The starting design is an antibody Fv modelled against a bacterial DUF4160 domain-containing protein. Its CDR-H3 runs alongside a strand near the target's N-terminus, CDR-H1 and CDR-H2 surround the loop that follows, and the light chain faces a neighbouring patch rich in basic residues. All structures and outcomes here come from prediction, not from laboratory measurement.

Target sequence: MPTLRIDGYKFRFYSSDQLEPQHVHVLRDKNVAKIWLRPVSVQYNRGYRSEELNAILRLTRENQAVLLEAWYGYFSK

Starting design: VH: EVKLEESGGGLVQAGGSMKLSCVASGFTYNNYVMNWVRQSPEKGLEWVAEIRKNKYSSATHYAESVKGRFSISRDDSRSTVYLQMNNLRAEDTGIYYCTRDGIYDTGGFLYWGQGTSVTVSS VL: DIVLTQSPASLAVSPGQRATISCRPSESLLFGGENDLNWFQQKPGQPPKLLIYAASNLHSGVPARFTGSGSGTDFSLNIHPMEEDDIAMYFCQQDLIFPPTFGGGTKLEIK

Predicted complex (target, then binder):
């Protein structure tokens, strides 16, 4: 499963995800958030506090192009 | 290619201070995480501190054994990470490595410098 | 903190034979379908070098004679066939739960 490490977070794609709209799972210390990429928004959050989740969203928006490129490279789209 | 070069180690008396530097080259990626990891015969490999770029939340974290005594900082314009070590103890003796994470699937300690030796005498 | 218990502490293996090193974390490293356990090789006077990431993936440039396996709380590094170039210390390492931690190491020698 491909993982990008951005600013201490693991941005991970799973093979079961290819039939969904573009998204990424953001992991750190057993916390996980599922973030849509078009547009960037939270689908769910498990464990992150609101302030950190907002930081993750800003970071995801800043790196959206790289994350979409990784999605298409992994899923050949 | 990524290269990391530590400096600033040496002999220091217990209770003293020392500042380590790590000059990084070969990359312009701004979302990297830098760490200090130390190694001693007694305790093996031991993570010391991390510094993130993250301007939206806490950027620095420390091992409990050094919290309040060590301070990690970075100067991205000089591609340099620092470790300020205060109130040094004999147990801080070891080789100090600067490390950087990988961008993809390769974990948090992909790149390592050659290390700088720190000896704390009583 | 997650403790990584390596065994044996020291191992001597004849060239061409198989070396097996164990790593047992104090908690499961399986999360989200991945095992966040890495293996490092350290030769004298050198920093550690990454061999295996995510339990079983070979890092670029690492010979195919290195194999990582296991899941959860039981992991192994296997070297077959053993070569003189493989004389080193080997460490497992986790970065699932903060802080990241390393195993105590296994010294591998030629018999």

Binder residues carry the prefix H: or L: for the heavy or light chain, and unprefixed residues belong to the target. Numbering is sequential along each chain.

Step 1 introduces L:F98R in CDR-L3, where the phenylalanine hydrogen-bonds to Asp29 through its backbone. According to the structural model, the mutation increases binding. The arginine keeps that bond, rests against Arg28 and Asp29, and forms a salt bridge with Asp29, which probably outweighs the like charge of Arg28. This variant becomes the running best.

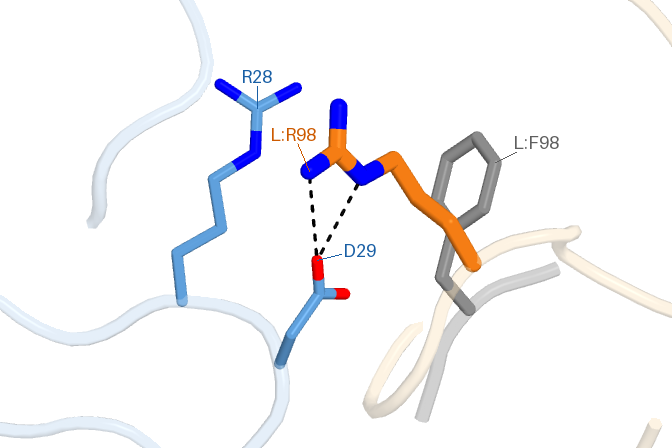
L:F98R beside Arg28 and Asp29, with the old side chain in gray, the new one in orange and target residues in blue. The close-ups each come from a single predicted structure, whose polar contacts are dashed; the text counts only contacts that most of the models share.

Step 2 makes L:I97V, shortening a side chain that lies against Lys30. Predicted binding is on par with that of the running best, which stays in place. Valine still reaches Lys30, so the extra carbon seems dispensable.

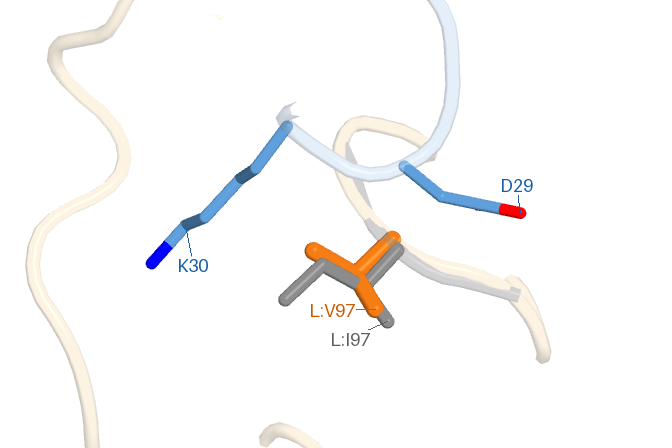
L:I97V with Asp29 and Lys30.

Step 3 combines H:E50L, H:R52Y and H:G102E. In CDR-H2, H:Glu50 pairs with Arg28, while H:Arg52 touches Arg28 and bonds to the Asp7 backbone; H:Gly102 in CDR-H3 grazes Arg5. The modelled interaction loses strength, and the mutations are dropped. The tyrosine contacts Asp7 and Gly8 and hydrogen-bonds to Arg28, but the leucine makes no lasting contact and the new glutamate only skims Arg5. Losing the Arg28 salt bridge is a plausible cost, though it is not tested alone.

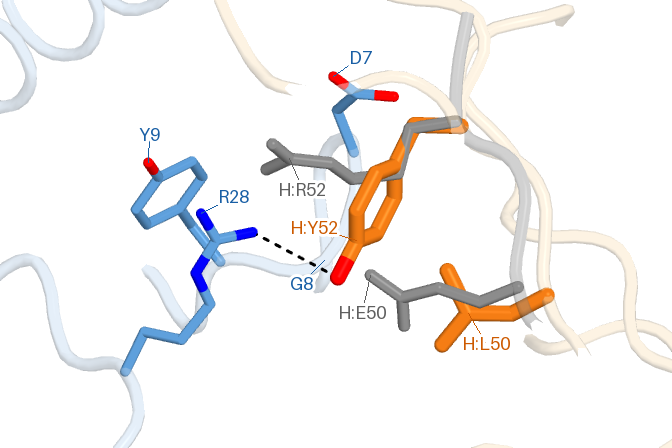
H:R52Y and H:E50L near Asp7, Gly8, Tyr9 and Arg28.

Step 4 brings H:Y56L, H:G107Y and L:G32I. H:Tyr56 lies on Ala55, Arg58 and Glu62, hydrogen-bonding to the last; H:Gly107 brushes Arg5; and the backbone of L:Gly32 in CDR-L1 bonds to Arg12 and Tyr14. Together they are predicted to impair binding and are not kept. The leucine retains only Ala55, and the new tyrosine adds little. The isoleucine nestles against Tyr14 and Val32 but loses the Arg12 bond, so forfeited polar contacts may outweigh the added packing.

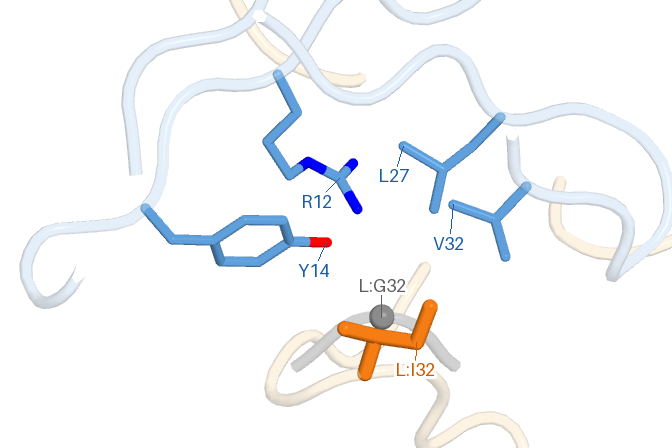
L:G32I among Arg12, Tyr14, Leu27 and Val32.

Step 5 alters CDR-H3 with H:D101Y, H:I103E and H:D105T. H:Asp101 forms a salt bridge with Arg5, H:Ile103 pairs backbones with Arg5, and H:Asp105 engages Thr3 and Arg12. This set is expected to make the antibody bind worse and is discarded. Backbone pairing survives at H:103, but the tyrosine merely leans on Arg5 and the threonine hardly reaches the strand. Losing the salt bridges and the Thr3 hydrogen bond together may explain the decline.

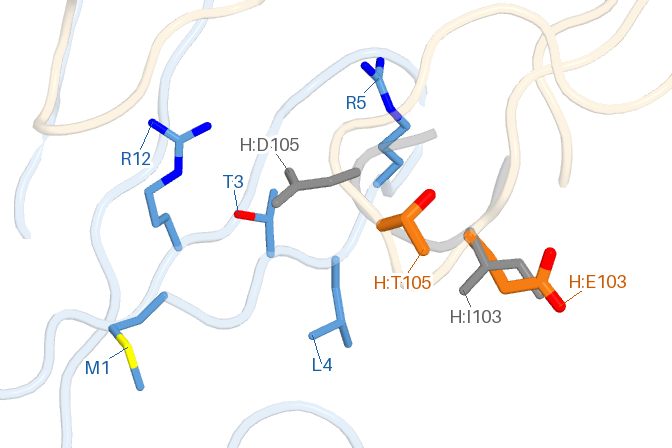
H:I103E and H:D105T with Met1, Thr3, Leu4, Arg5 and Arg12.

Step 6 joins H:D105N, L:G32E and L:I97V. The outgoing aspartate contacts Thr3 and Arg12, the glycine Arg12 and Tyr14, and the isoleucine Lys30. Against the running best, the variant wins on predicted affinity, and all three mutations carry forward. H:Asn105 gives up Arg12 but bonds to the Thr3 backbone, and the backbone of H:Thr106 now bonds to Arg5. L:Glu32 keeps the Tyr14 bond, touches Leu27 and forms a salt bridge with Arg46, while L:Val97 contacts Asp29 and Lys30. Since the valine alone made no clear difference, closer strand pairing, the new salt bridge or both are the likelier causes.

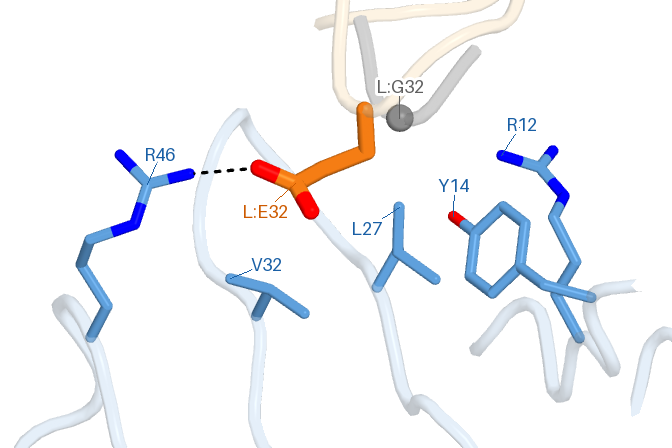
L:G32E with Arg12, Tyr14, Leu27, Val32 and Arg46.

Step 7 makes L:D95W in CDR-L3, where the aspartate pairs with Arg5 and bonds through its backbone to Lys10. In the model, this decreases binding, so the aspartate stays. Tryptophan loses both interactions and only brushes Asp29, and H:Asn105 loses its bonds to Thr3. A bulky, neutral ring appears poorly suited to this basic site.

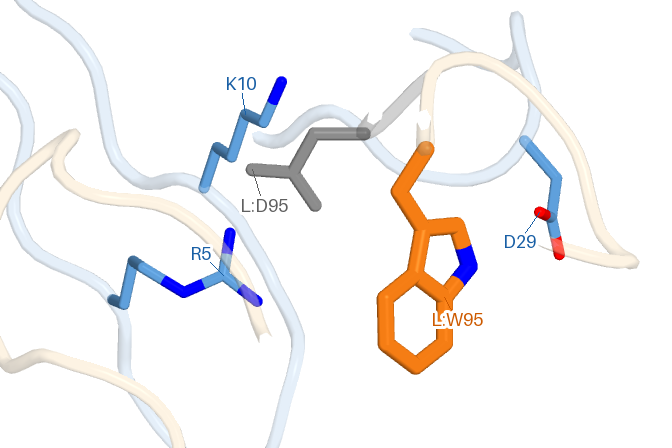
L:D95W near Arg5, Lys10 and Asp29.

Step 8 combines H:R52K, H:D101A and H:G102A. The arginine contacts Asp7 and Arg28, while the other two residues now sit at the margin of Arg5. Computed binding is far weaker than that of the running best, which is retained. Lysine stays near the like-charged Arg28 without bonding to the Asp7 backbone, H:Asn31 also loses its backbone bond to Asp7, and neither alanine adds contact. A looser hold on the Asp7 loop may contribute.

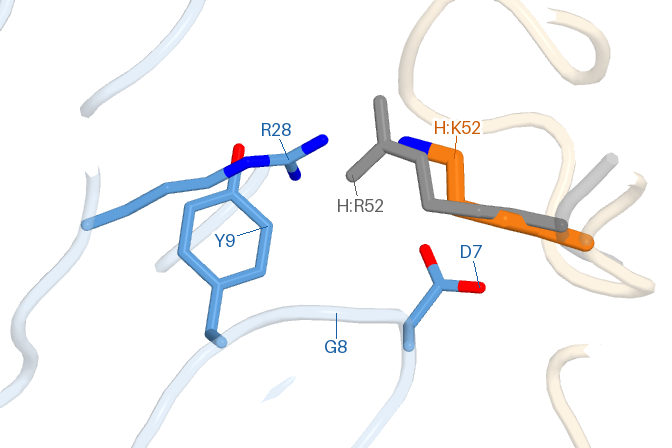
H:R52K with Asp7, Gly8, Tyr9 and Arg28.

Step 9 introduces H:V33A, H:N105A and L:S28F. H:Val33 in CDR-H1 rests on Asp7, H:Asn105 bonds to Thr3, and L:Ser28 grazes Lys30. The predicted interaction loses a great deal of strength, and the set is rejected. H:Ala33 scarcely reaches Asp7, H:Ala105 keeps only the backbone pairing, and the phenylalanine finds no stable partner. H:Arg52 and H:Asn54 also lose some contact with Asp7, suggesting that both loop and strand are less well held.

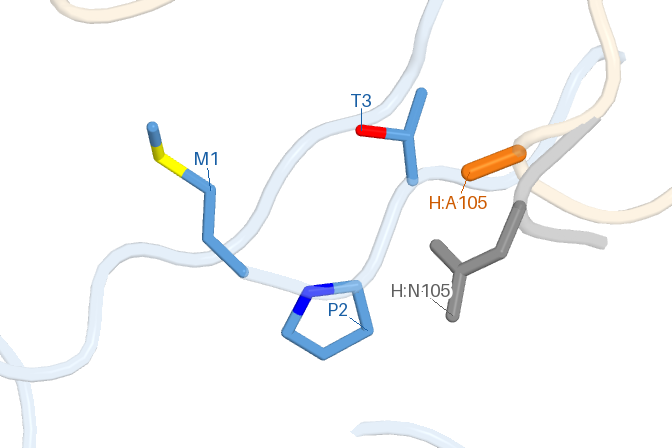
H:N105A beside Met1, Pro2 and Thr3.

Step 10 makes H:K53N, H:I103Q and H:Y104I. The lysine and isoleucine use their backbones to bond to Asp7 and Arg5, respectively, and the tyrosine covers Pro2 and Leu4. These mutations have no clear effect on modelled binding and are left out. Both backbone bonds persist, which probably explains the tolerance at H:53 and H:103. The new isoleucine largely loses the tyrosine's packing, with no evident net cost.

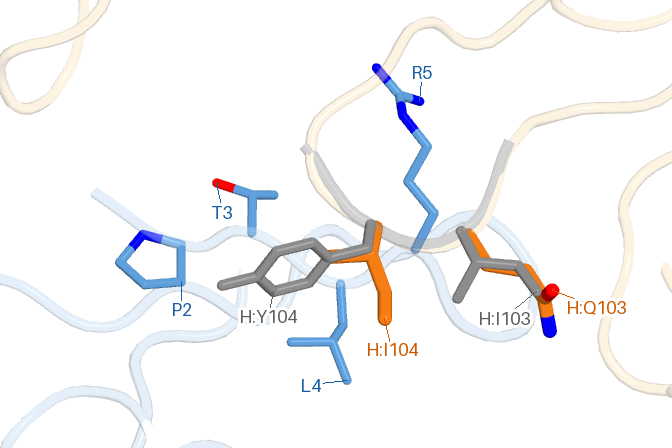
H:I103Q and H:Y104I along Pro2, Thr3, Leu4 and Arg5.

Step 11 combines H:G102E, L:E27Y and L:L96R. The glycine lies at the edge of Arg5, L:Glu27 forms a salt bridge with Lys30, and L:Leu96 sits against that same lysine. The antibody is predicted to bind far worse, so the running best stands. The new arginine bonds to the Asp29 backbone, but L:27, L:96 and L:97 all lose Lys30, and the glutamate at H:102 gains nothing. Removing an acid and adding a base beside this lysine is probably unfavourable.

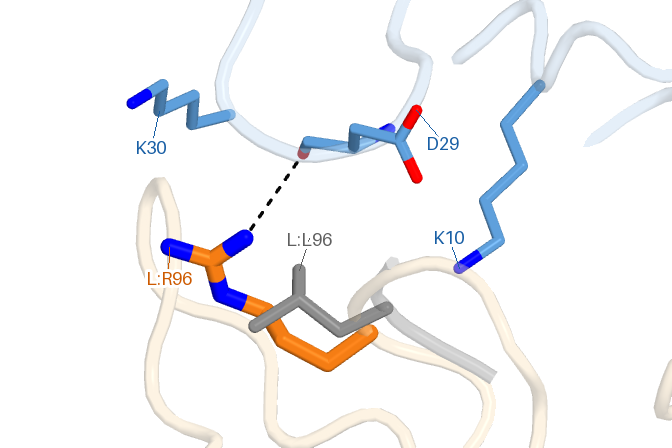
L:L96R near Lys10, Asp29 and Lys30.

Step 12 places H:D101P where the aspartate only skims Arg5. The variant ties on predicted affinity and is not adopted. Proline is equally peripheral, suggesting that this design does not depend on an acid here.

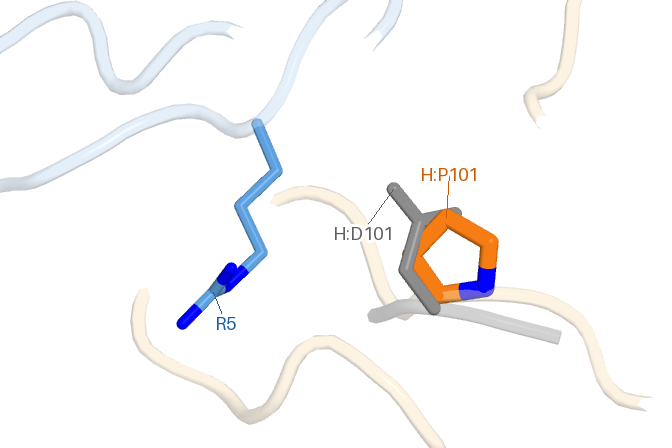
H:D101P beside Arg5.

Step 13 brings H:N31S, H:G102A and H:Y104R. H:Asn31 lies against Ile6 and Asp7, the glycine brushes Arg5, and the tyrosine covers Pro2 and Leu4. According to the model, the combination decreases binding, and it is set aside. Serine keeps only the backbone bond to Asp7, while the alanine and arginine make glancing contacts. Because step 10 tolerates losing the tyrosine's packing, the cost may lie in the smaller H:31, the added charge or the replaced glycine.

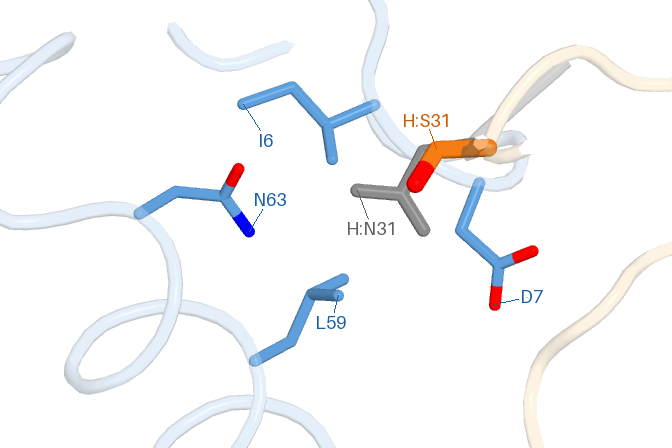
H:N31S with Ile6, Asp7, Leu59 and Asn63.

Step 14 makes H:G108P at another CDR-H3 glycine on the fringe of Arg5. Expected binding is comparable to that of the running best, which remains unchanged. The proline ring settles against Arg5, apparently with little net benefit.

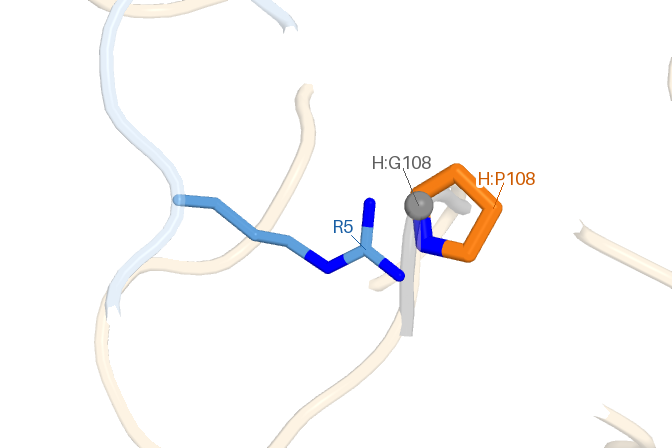
H:G108P beside Arg5.

Step 15 combines H:I103Y, L:E34V and L:D95E. H:Ile103 pairs backbones with Arg5, L:Glu34 touches Met1 and forms a salt bridge with Arg12, and L:Asp95 engages Arg5 and Lys10. The modelled interaction gains strength, and all three mutations are kept. Tyrosine preserves the pairing and adds packing against Leu4, valine still touches Met1 and Arg12 without the salt bridge, and glutamate reproduces the aspartate's contacts. The aromatic contact is a plausible contributor, although no variant isolates it.

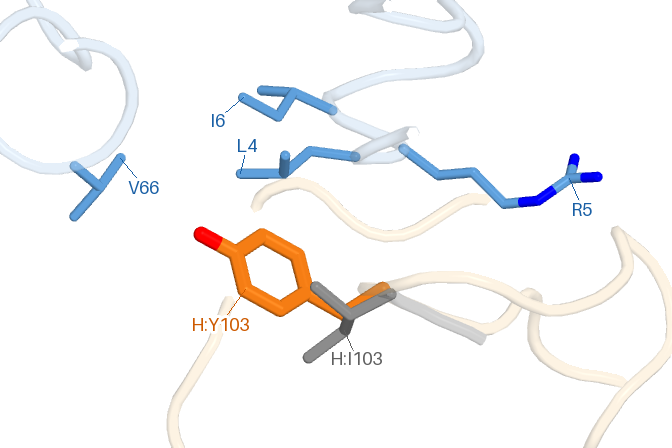
H:I103Y with Leu4, Arg5, Ile6 and Val66.

This last variant is the best overall, with a confidently modelled interface and predicted binding far stronger than at the start. It carries H:I103Y, H:D105N, L:G32E, L:E34V, L:D95E, L:I97V and L:F98R.

Final design: VH: EVKLEESGGGLVQAGGSMKLSCVASGFTYNNYVMNWVRQSPEKGLEWVAEIRKNKYSSATHYAESVKGRFSISRDDSRSTVYLQMNNLRAEDTGIYYCTRDGYYNTGGFLYWGQGTSVTVSS VL: DIVLTQSPASLAVSPGQRATISCRPSESLLFEGVNDLNWFQQKPGQPPKLLIYAASNLHSGVPARFTGSGSGTDFSLNIHPMEEDDIAMYFCQQELVRPPTFGGGTKLEIK

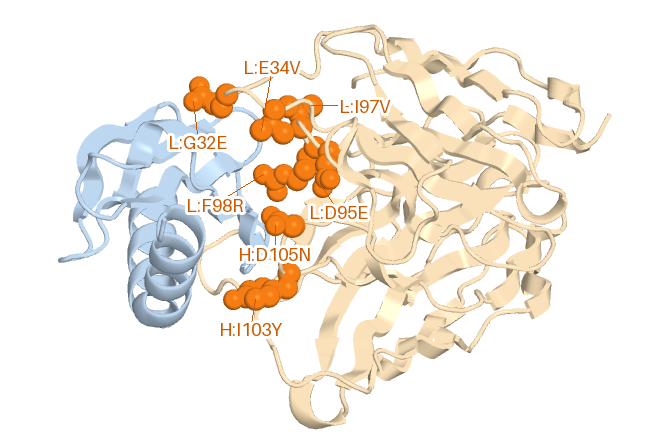
The final complex, with the target in pale blue, the binder in pale orange and side chains that differ from the start as orange spheres.

The predictions favour a binder that pairs its CDR-H3 backbone with Thr3 and Arg5, with asparagine at H:105 and an aromatic residue at H:103 against Leu4. They favour keeping H:Asn31, H:Val33 and H:Arg52 around Asp7, and H:Tyr56 against the helix at Ala55. Charges should complement the target: acids at L:95 for Arg5, L:36 for Lys10 and Arg12, L:32 for Arg46 and H:50 for Arg28, and arginine at L:98 for Asp29. Aliphatic side chains at L:96 and L:97 suit Lys30.

The clearest change to avoid is a bulky, neutral residue at L:95. Shrinking the side chains around Asp7, adding positive charge beside Lys30 and replacing H:Gly102 also accompany weaker predicted binding, though only in combinations that leave their individual effects uncertain.